A nanobody against an SRCR domain

The nanobody in this example covers a loop-rich, acidic face of a scavenger receptor cysteine-rich (SRCR) domain from a deuterostome protein. Aspartates crowd this surface, with a helix valine and a strand proline forming a small nonpolar patch beside them. All structures and binding outcomes here are a model's predictions, not measurements.

Target sequence: MHRLKKVRLVNGVQPGEGRLEIYHAGQWGTICDDGWDVNDVSVACRQLGYRNGGTPSVSSGFGFGSGTIWLDNVDCVGTETRIEHCPSQAWGDHNCGHDEDAGVYCYVPFD

Starting nanobody: DVQLQASGGGSVQAGGSLRLSCVASQNLDIFYDIGWYRQVPGSQRERVALIKGGRIKYAGSVEGRFTISRDNAKNSIYLQMNNLKPEDSAVYYCRATNLYSYWGQGTQVTVSS

Structure prediction before any mutation:
Amino acid sequence: MHRLKKVRLVNGVQPGEGRLEIYHAGQWGTICDDGWDVNDVSVACRQLGYRNGGTPSVSSGFGFGSGTIWLDNVDCVGTETRIEHCPSQAWGDHNCGHDEDAGVYCYVPFD
Amino acid sequence: DVQLQASGGGSVQAGGSLRLSCVASQNLDIFYDIGWYRQVPGSQRERVALIKGGRIKYAGSVEGRFTISRDNAKNSIYLQMNNLKPEDSAVYYCRATNLYSYWGQGTQVTVSS
């Protein structure tokens, strides 16, 4: 894990997709999909190194996480450099279950 | 594009009630998540109520006092606010989300003691 990114993709079948997890307070955790939209995904994908945006995955399409749900109601405008800089509930403040884990399908350049 | 027009705000005494309405410019089918948010100057917006699929969620501070509903035939979203408190004073925004989020312009609610 790289401190600079603080995000990772889990359980994707190809590069650029997966459940989005964020590192905070010494542990990896998930993001609730309440209000999860293309602006949020654009920021997350850019933070992961995918500069072309993407589309949201909701309802734990990449499987359930098992740790802390770190963020809820993430409300990026789309220009932020890091997902944790977007407006949201406080860390760990949520009303979600892991059946609501957010993910991404980042657009990956065609080879 | 979806355009949302919020209304129904106003001034009311503590303990009173208000009903907010939000009319969408097009059909808000069941695939839209529908919510009400509020913002006090100097703070970020916070979620008050959300309809997401078959679930309804409320902020703890409003649970039992506020009710979110939708009328798909009228392209409308409602927030019934009962037993209002001064801390409920804010600008209230409706929101609809599918892949994109669309926000209403806001309606001011002011609760006096």

Residues are numbered sequentially along each chain, not by an antibody scheme. In the starting design, the binder's CDR2 loop faces target Asp33, Asp34, Asp99 and Glu100, while CDR3 lies along Gly35, Asp37 and Val38. Framework residues Gln44, Arg45 and Arg47 extend the footprint toward target Asp72, Asp75 and Pro87. Each mutant is made from the best design so far and compared with it.

1. L99I, in CDR3, makes the nanobody more likely to bind, by the model. Leu99 hydrogen-bonds to target Val38, backbone to backbone, and packs against Pro56. Isoleucine does the same and also packs against Val38, perhaps because its side chain branches closer to the backbone. Elsewhere, binder Lys57 gains packing with target Asp34, and binder Arg95 with Gly35. The change is carried forward.

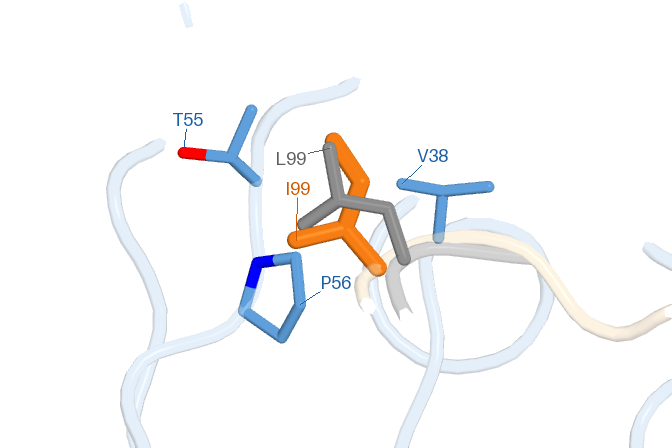
L99I beside target Val38, Thr55 and Pro56, with the old side chain in gray, the new one in orange and target residues in blue. Dashes in these pictures mark polar contacts in a single prediction; some don't hold up in repeat predictions, and the text doesn't count them.

2. With R95T and I99Q together, the model rates binding far less likely and cannot place the nanobody with confidence. Binder Arg95, in CDR3, forms a salt bridge with target Asp37 and hydrogen-bonds to the Gly35 backbone. Threonine lacks its charge and reach, while glutamine brings a polar amide to the nonpolar patch. Either could be responsible, and neither is kept.

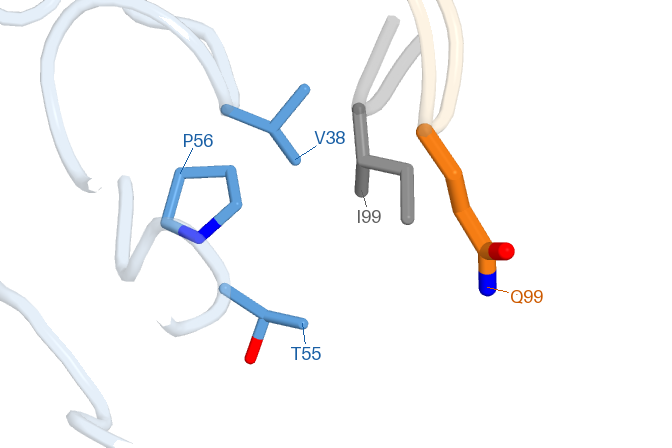
I99Q, overlaid on the earlier design's pose, near target Val38, Thr55 and Pro56.

3. The CDR2 change L50Y leaves the nanobody far less likely to bind in the prediction. Leu50 rests against target Asp34, which also pairs with binder Lys52 and Lys57. No reliable complex emerges with tyrosine, whose ring may be too bulky for this busy spot. Leucine stays.

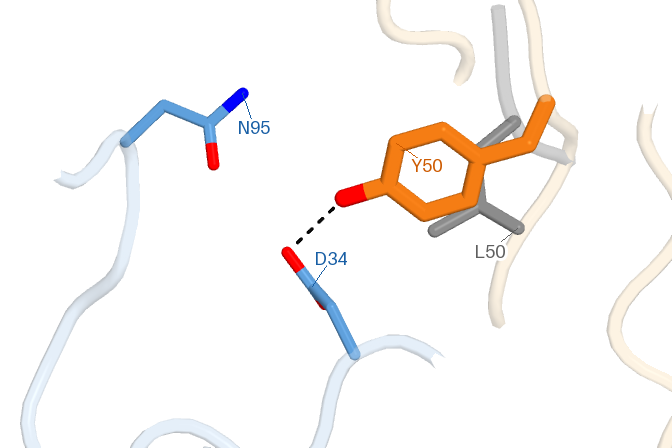
L50Y with target Asp34 and Asn95.

4. I99R is much less likely to bind, according to the model, and is discarded. Ile99 sits against target Val38 and Pro56, whereas the arginine mutant has no well-defined placement. A positive charge might seem a natural match for an acidic target, but these particular neighbors offer it no partner, which probably explains the loss.

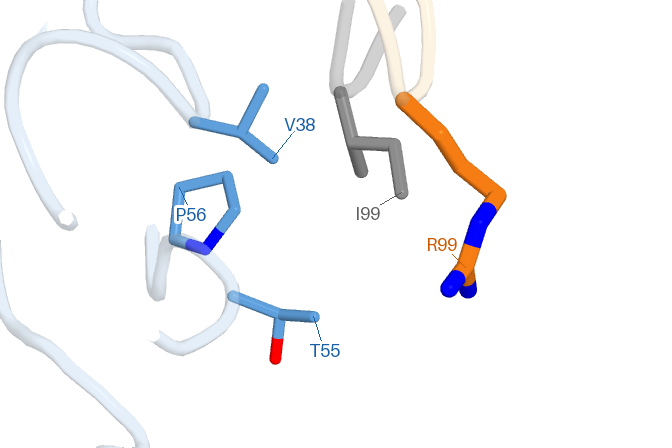
I99R, superimposed on the earlier pose, with target Val38, Thr55 and Pro56.

5. Pairing L50Y with S101G sharply lowers the modelled likelihood of binding, and the position of the nanobody becomes uncertain. Ser101, in CDR3, hydrogen-bonds to target Asp37 through a hydroxyl that glycine lacks. However, L50Y has a similar effect alone, so this mutant says little about the serine. Both changes are dropped.

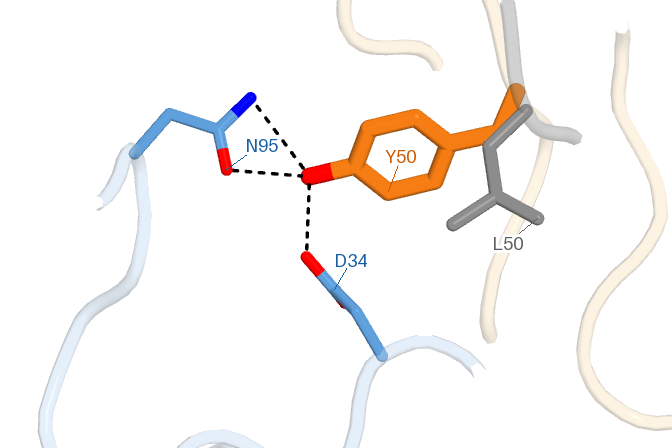
L50Y, from the double mutant, beside target Asp34 and Asn95.

6. The mutant carrying L50I and Y100F is predicted to be far less likely to bind. Both changes look conservative: isoleucine rearranges the atoms that touch target Asp34, and phenylalanine retains the CDR3 ring that lies against Val38. Yet no dependable pose results. The contacts do not reveal which change matters, and the best design so far stands.

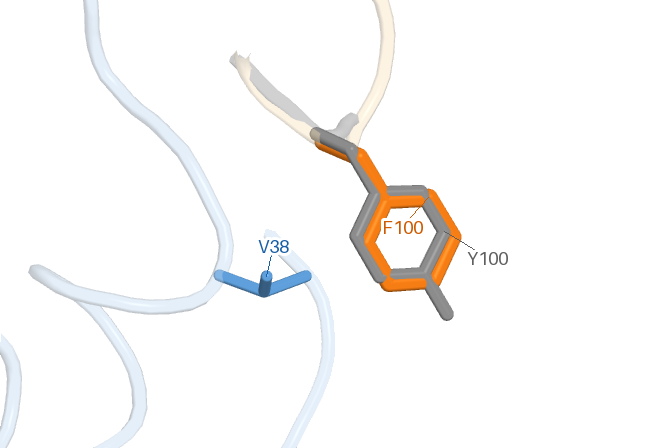
Y100F next to target Val38.

7. After K52V, binding is far less likely by the model's estimate. Lys52, in CDR2, forms salt bridges with target Asp33, Asp34 and Glu100. Valine is short and neutral, so it would leave these clustered carboxylates without the lysine's countercharge. That plausibly explains why the mutant finds no convincing fit, and lysine is retained.

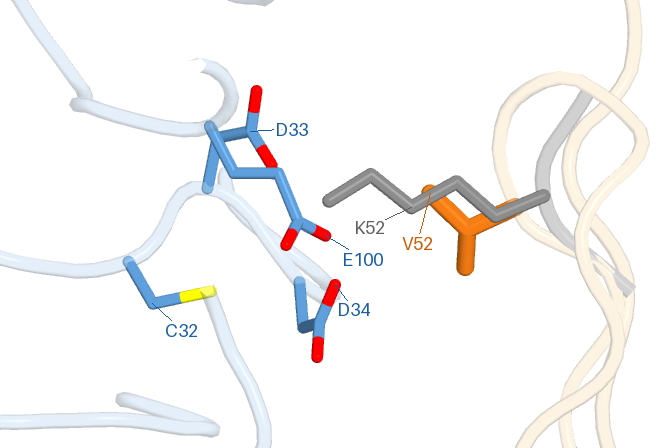
K52V, placed on the earlier pose, with target Cys32, Asp33, Asp34 and Glu100.

8. K57F and I99F together give a mutant that the model considers much less likely to bind. Lys57, also in CDR2, pairs with target Asp34 and Glu100 and packs against Asn95. Phenylalanine cannot make those salt bridges, and at position 99 its ring may crowd Val38 and Pro56. The pose is unresolved and the effects cannot be separated, so both changes are set aside.

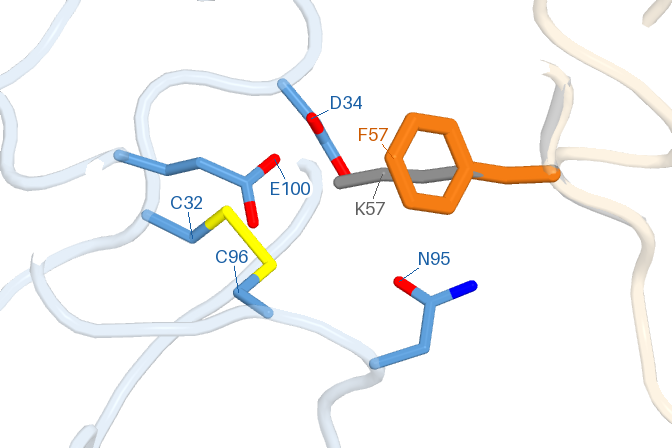
K57F, overlaid on the earlier pose, near target Asp34, Asn95 and Glu100.

9. Combining K52R with I99R makes binding far less likely in the model, with no trustworthy complex. Arginine preserves the charge that position 52 presents to target Asp33, Asp34 and Glu100, but at position 99 it replaces a nonpolar contact. Since I99R is damaging alone, K52R cannot be judged from this pair. Neither is adopted.

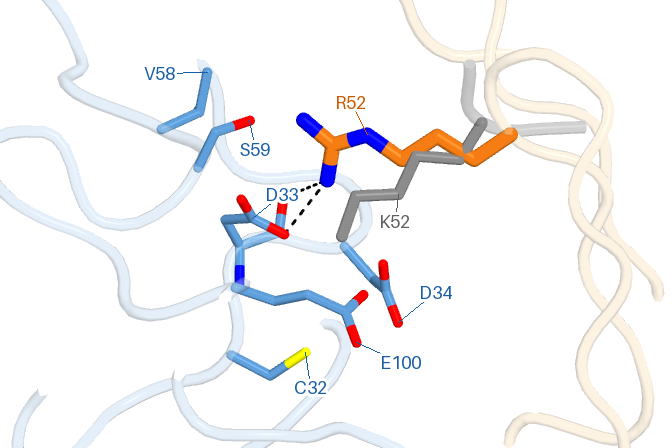
K52R with target Asp33, Asp34 and Glu100.

10. For K52H with T97Y, the predicted chance of binding falls steeply. Histidine is shorter than lysine and mostly uncharged at neutral pH, making it a poor substitute among the target's carboxylates. Thr97, in CDR3, only grazes target Trp36 and Asp37, and whether tyrosine could fit there remains open because the mutant has no settled pose. The best design so far is unchanged.

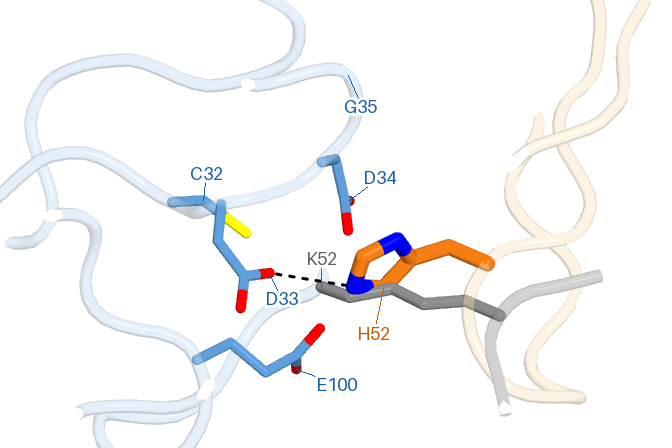
K52H near target Asp33, Asp34 and Glu100.

11. K57Y plus I99L is far less likely to bind, by the model, and is not kept. Its placement is unreliable, although leucine merely restores the residue that touches target Pro56 in the starting design. Suspicion therefore falls mainly on tyrosine, which cannot reproduce the salt bridges from Lys57 to target Asp34 and Glu100, but K57Y is not tested alone.

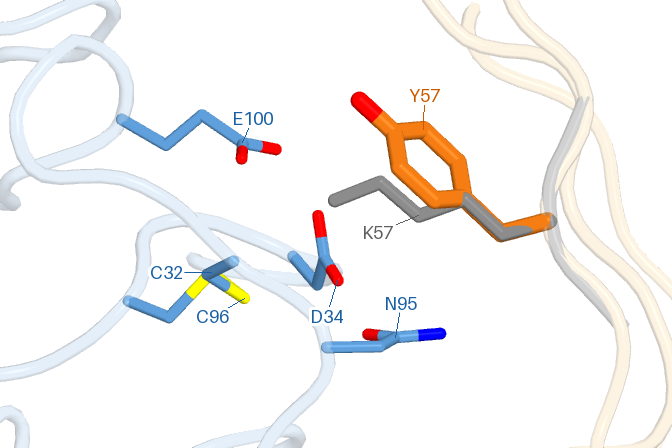
K57Y, superimposed on the earlier pose, with target Asp34, Asn95 and Glu100.

12. R95K yields a nanobody that the model finds less likely to bind. The complex is still defined, but lysine only brushes target Gly35 and Asp75, giving up arginine's hydrogen bond and packing at Gly35 and its salt bridge to Asp37. Binder Ile99 also loses its packing with Val38. Charge alone seems insufficient here: arginine's longer reach and broad guanidinium group can engage backbone and carboxylate together. Arg95 remains.

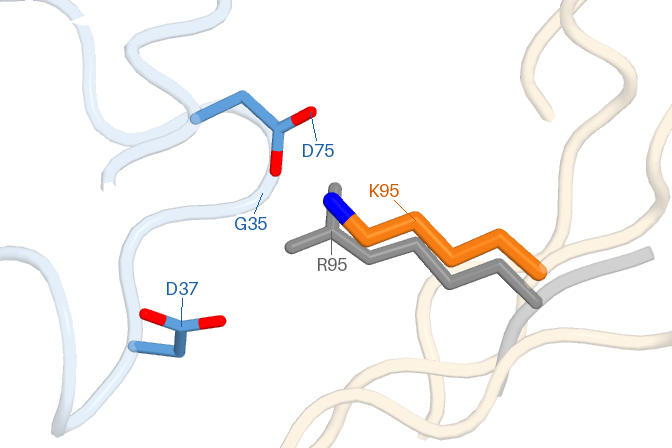
R95K among target Gly35, Asp37 and Asp75.

13. With L50V, the model puts the likelihood of binding far lower and offers no firm pose. Valine may be too short to meet target Asp34 as leucine does. Like the isoleucine tried earlier, it also branches right next to the backbone, so shape may matter more than nonpolar character. The change is rejected.

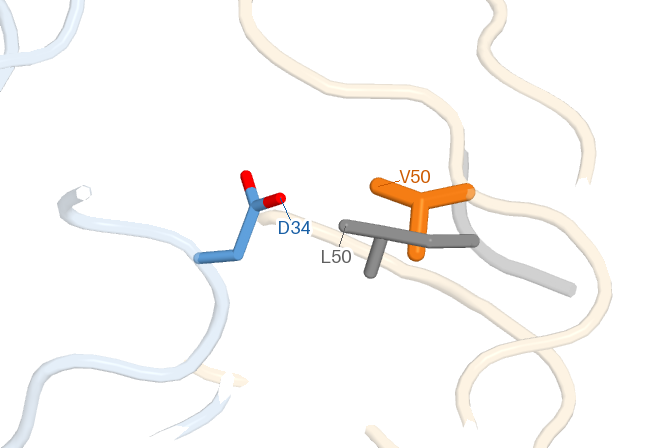
L50V beside target Asp34.

14. K52R, now on its own, is predicted to make binding far less likely. Although the positive charge survives, the model no longer docks the nanobody convincingly. Lysine's compact ammonium group may fit among target Asp33, Asp34 and Glu100 in a way that a wide, flat guanidinium cannot. Lys52 stays.

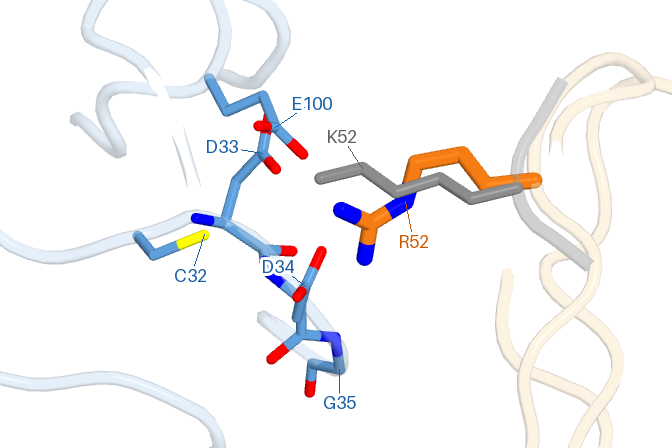
K52R, placed on the earlier pose, near target Asp33, Asp34 and Glu100.

15. D33E and L50N together produce a mutant that is more likely to bind, in the model's judgment. Asn50 replaces leucine's packing with a hydrogen bond to target Asp34, offering a polar partner of similar size and shape. The binder's Asp33, in CDR1, has no consistent contact, but the longer Glu33 hydrogen-bonds to the target's Gly35 backbone and packs against Asp34, despite their like charges. Binder Tyr58 gains a backbone hydrogen bond to target Asn95, while Lys57 loses its packing with Asp34 and Ile99 its packing with Val38. Neither change can be credited separately, and both are carried forward.

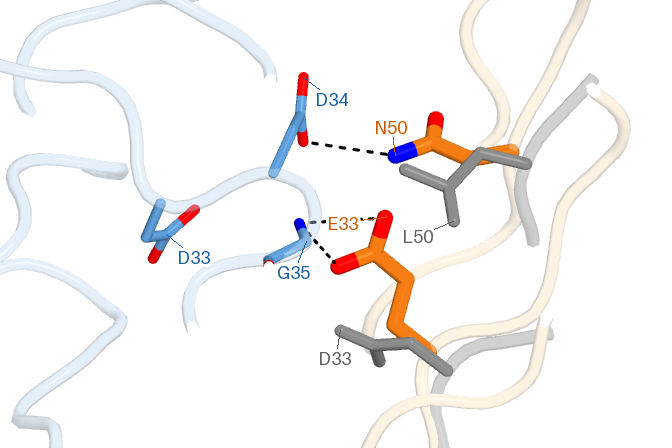
Binder changes D33E and L50N with target Asp33, Asp34 and Gly35.

16. R95S with I99T is much less likely to bind, by the model, which leaves its pose in doubt. In the best design so far, Arg95 engages the target's Gly35 backbone, Asp37 and Asp75, a span that serine cannot cover. Threonine keeps isoleucine's branching but brings a hydroxyl toward Pro56. Both may contribute, and neither is retained.

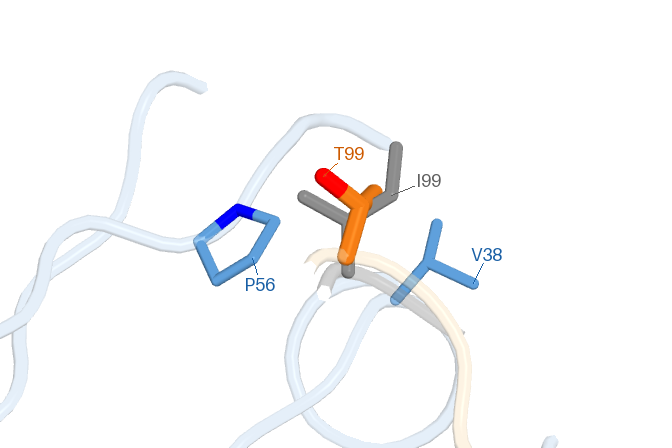
I99T beside target Val38 and Pro56.

The best design overall is mutant 15, which carries D33E, L50N and L99I. The model rates it far more likely to bind than the starting nanobody, although the predicted interface is only moderately confident.

Final nanobody: DVQLQASGGGSVQAGGSLRLSCVASQNLDIFYEIGWYRQVPGSQRERVANIKGGRIKYAGSVEGRFTISRDNAKNSIYLQMNNLKPEDSAVYYCRATNIYSYWGQGTQVTVSS

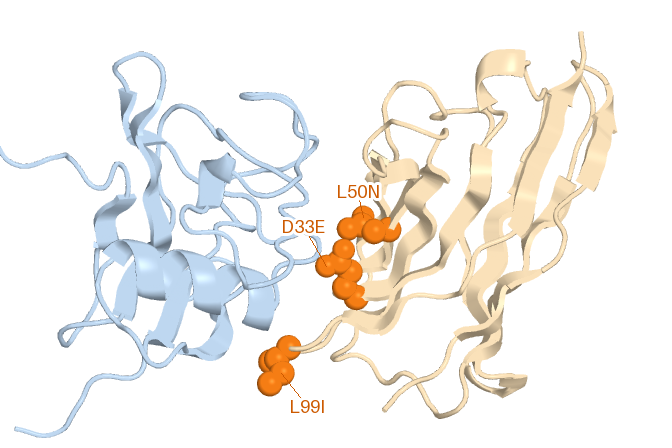
The final complex, with the target in pale blue, the binder in pale orange and side chains that differ from the start as orange spheres.

On this target, the predictions favor positive side chains of particular shapes facing the carboxylates. Binder position 52 prefers lysine, paired with target Asp33, Asp34 and Glu100, whereas position 95 prefers arginine, spanning Gly35, Asp37 and Asp75. Lys57 appears worth keeping too, though it is changed only in double mutants. Arg55 and the framework's Arg47 supply further salt bridges but are untested.

Beside target Asp34, the model favors Asn50 together with Glu33, with leucine workable at position 50. At target Val38 and Pro56, it favors a medium-sized aliphatic residue at binder position 99, preferably isoleucine, supported by Tyr100 against Val38 and Ser101 bonded to Asp37. The predictions argue against removing the positive charges, swapping lysine and arginine at 52 or 95, putting tyrosine or valine at 50, and placing arginine against the nonpolar patch.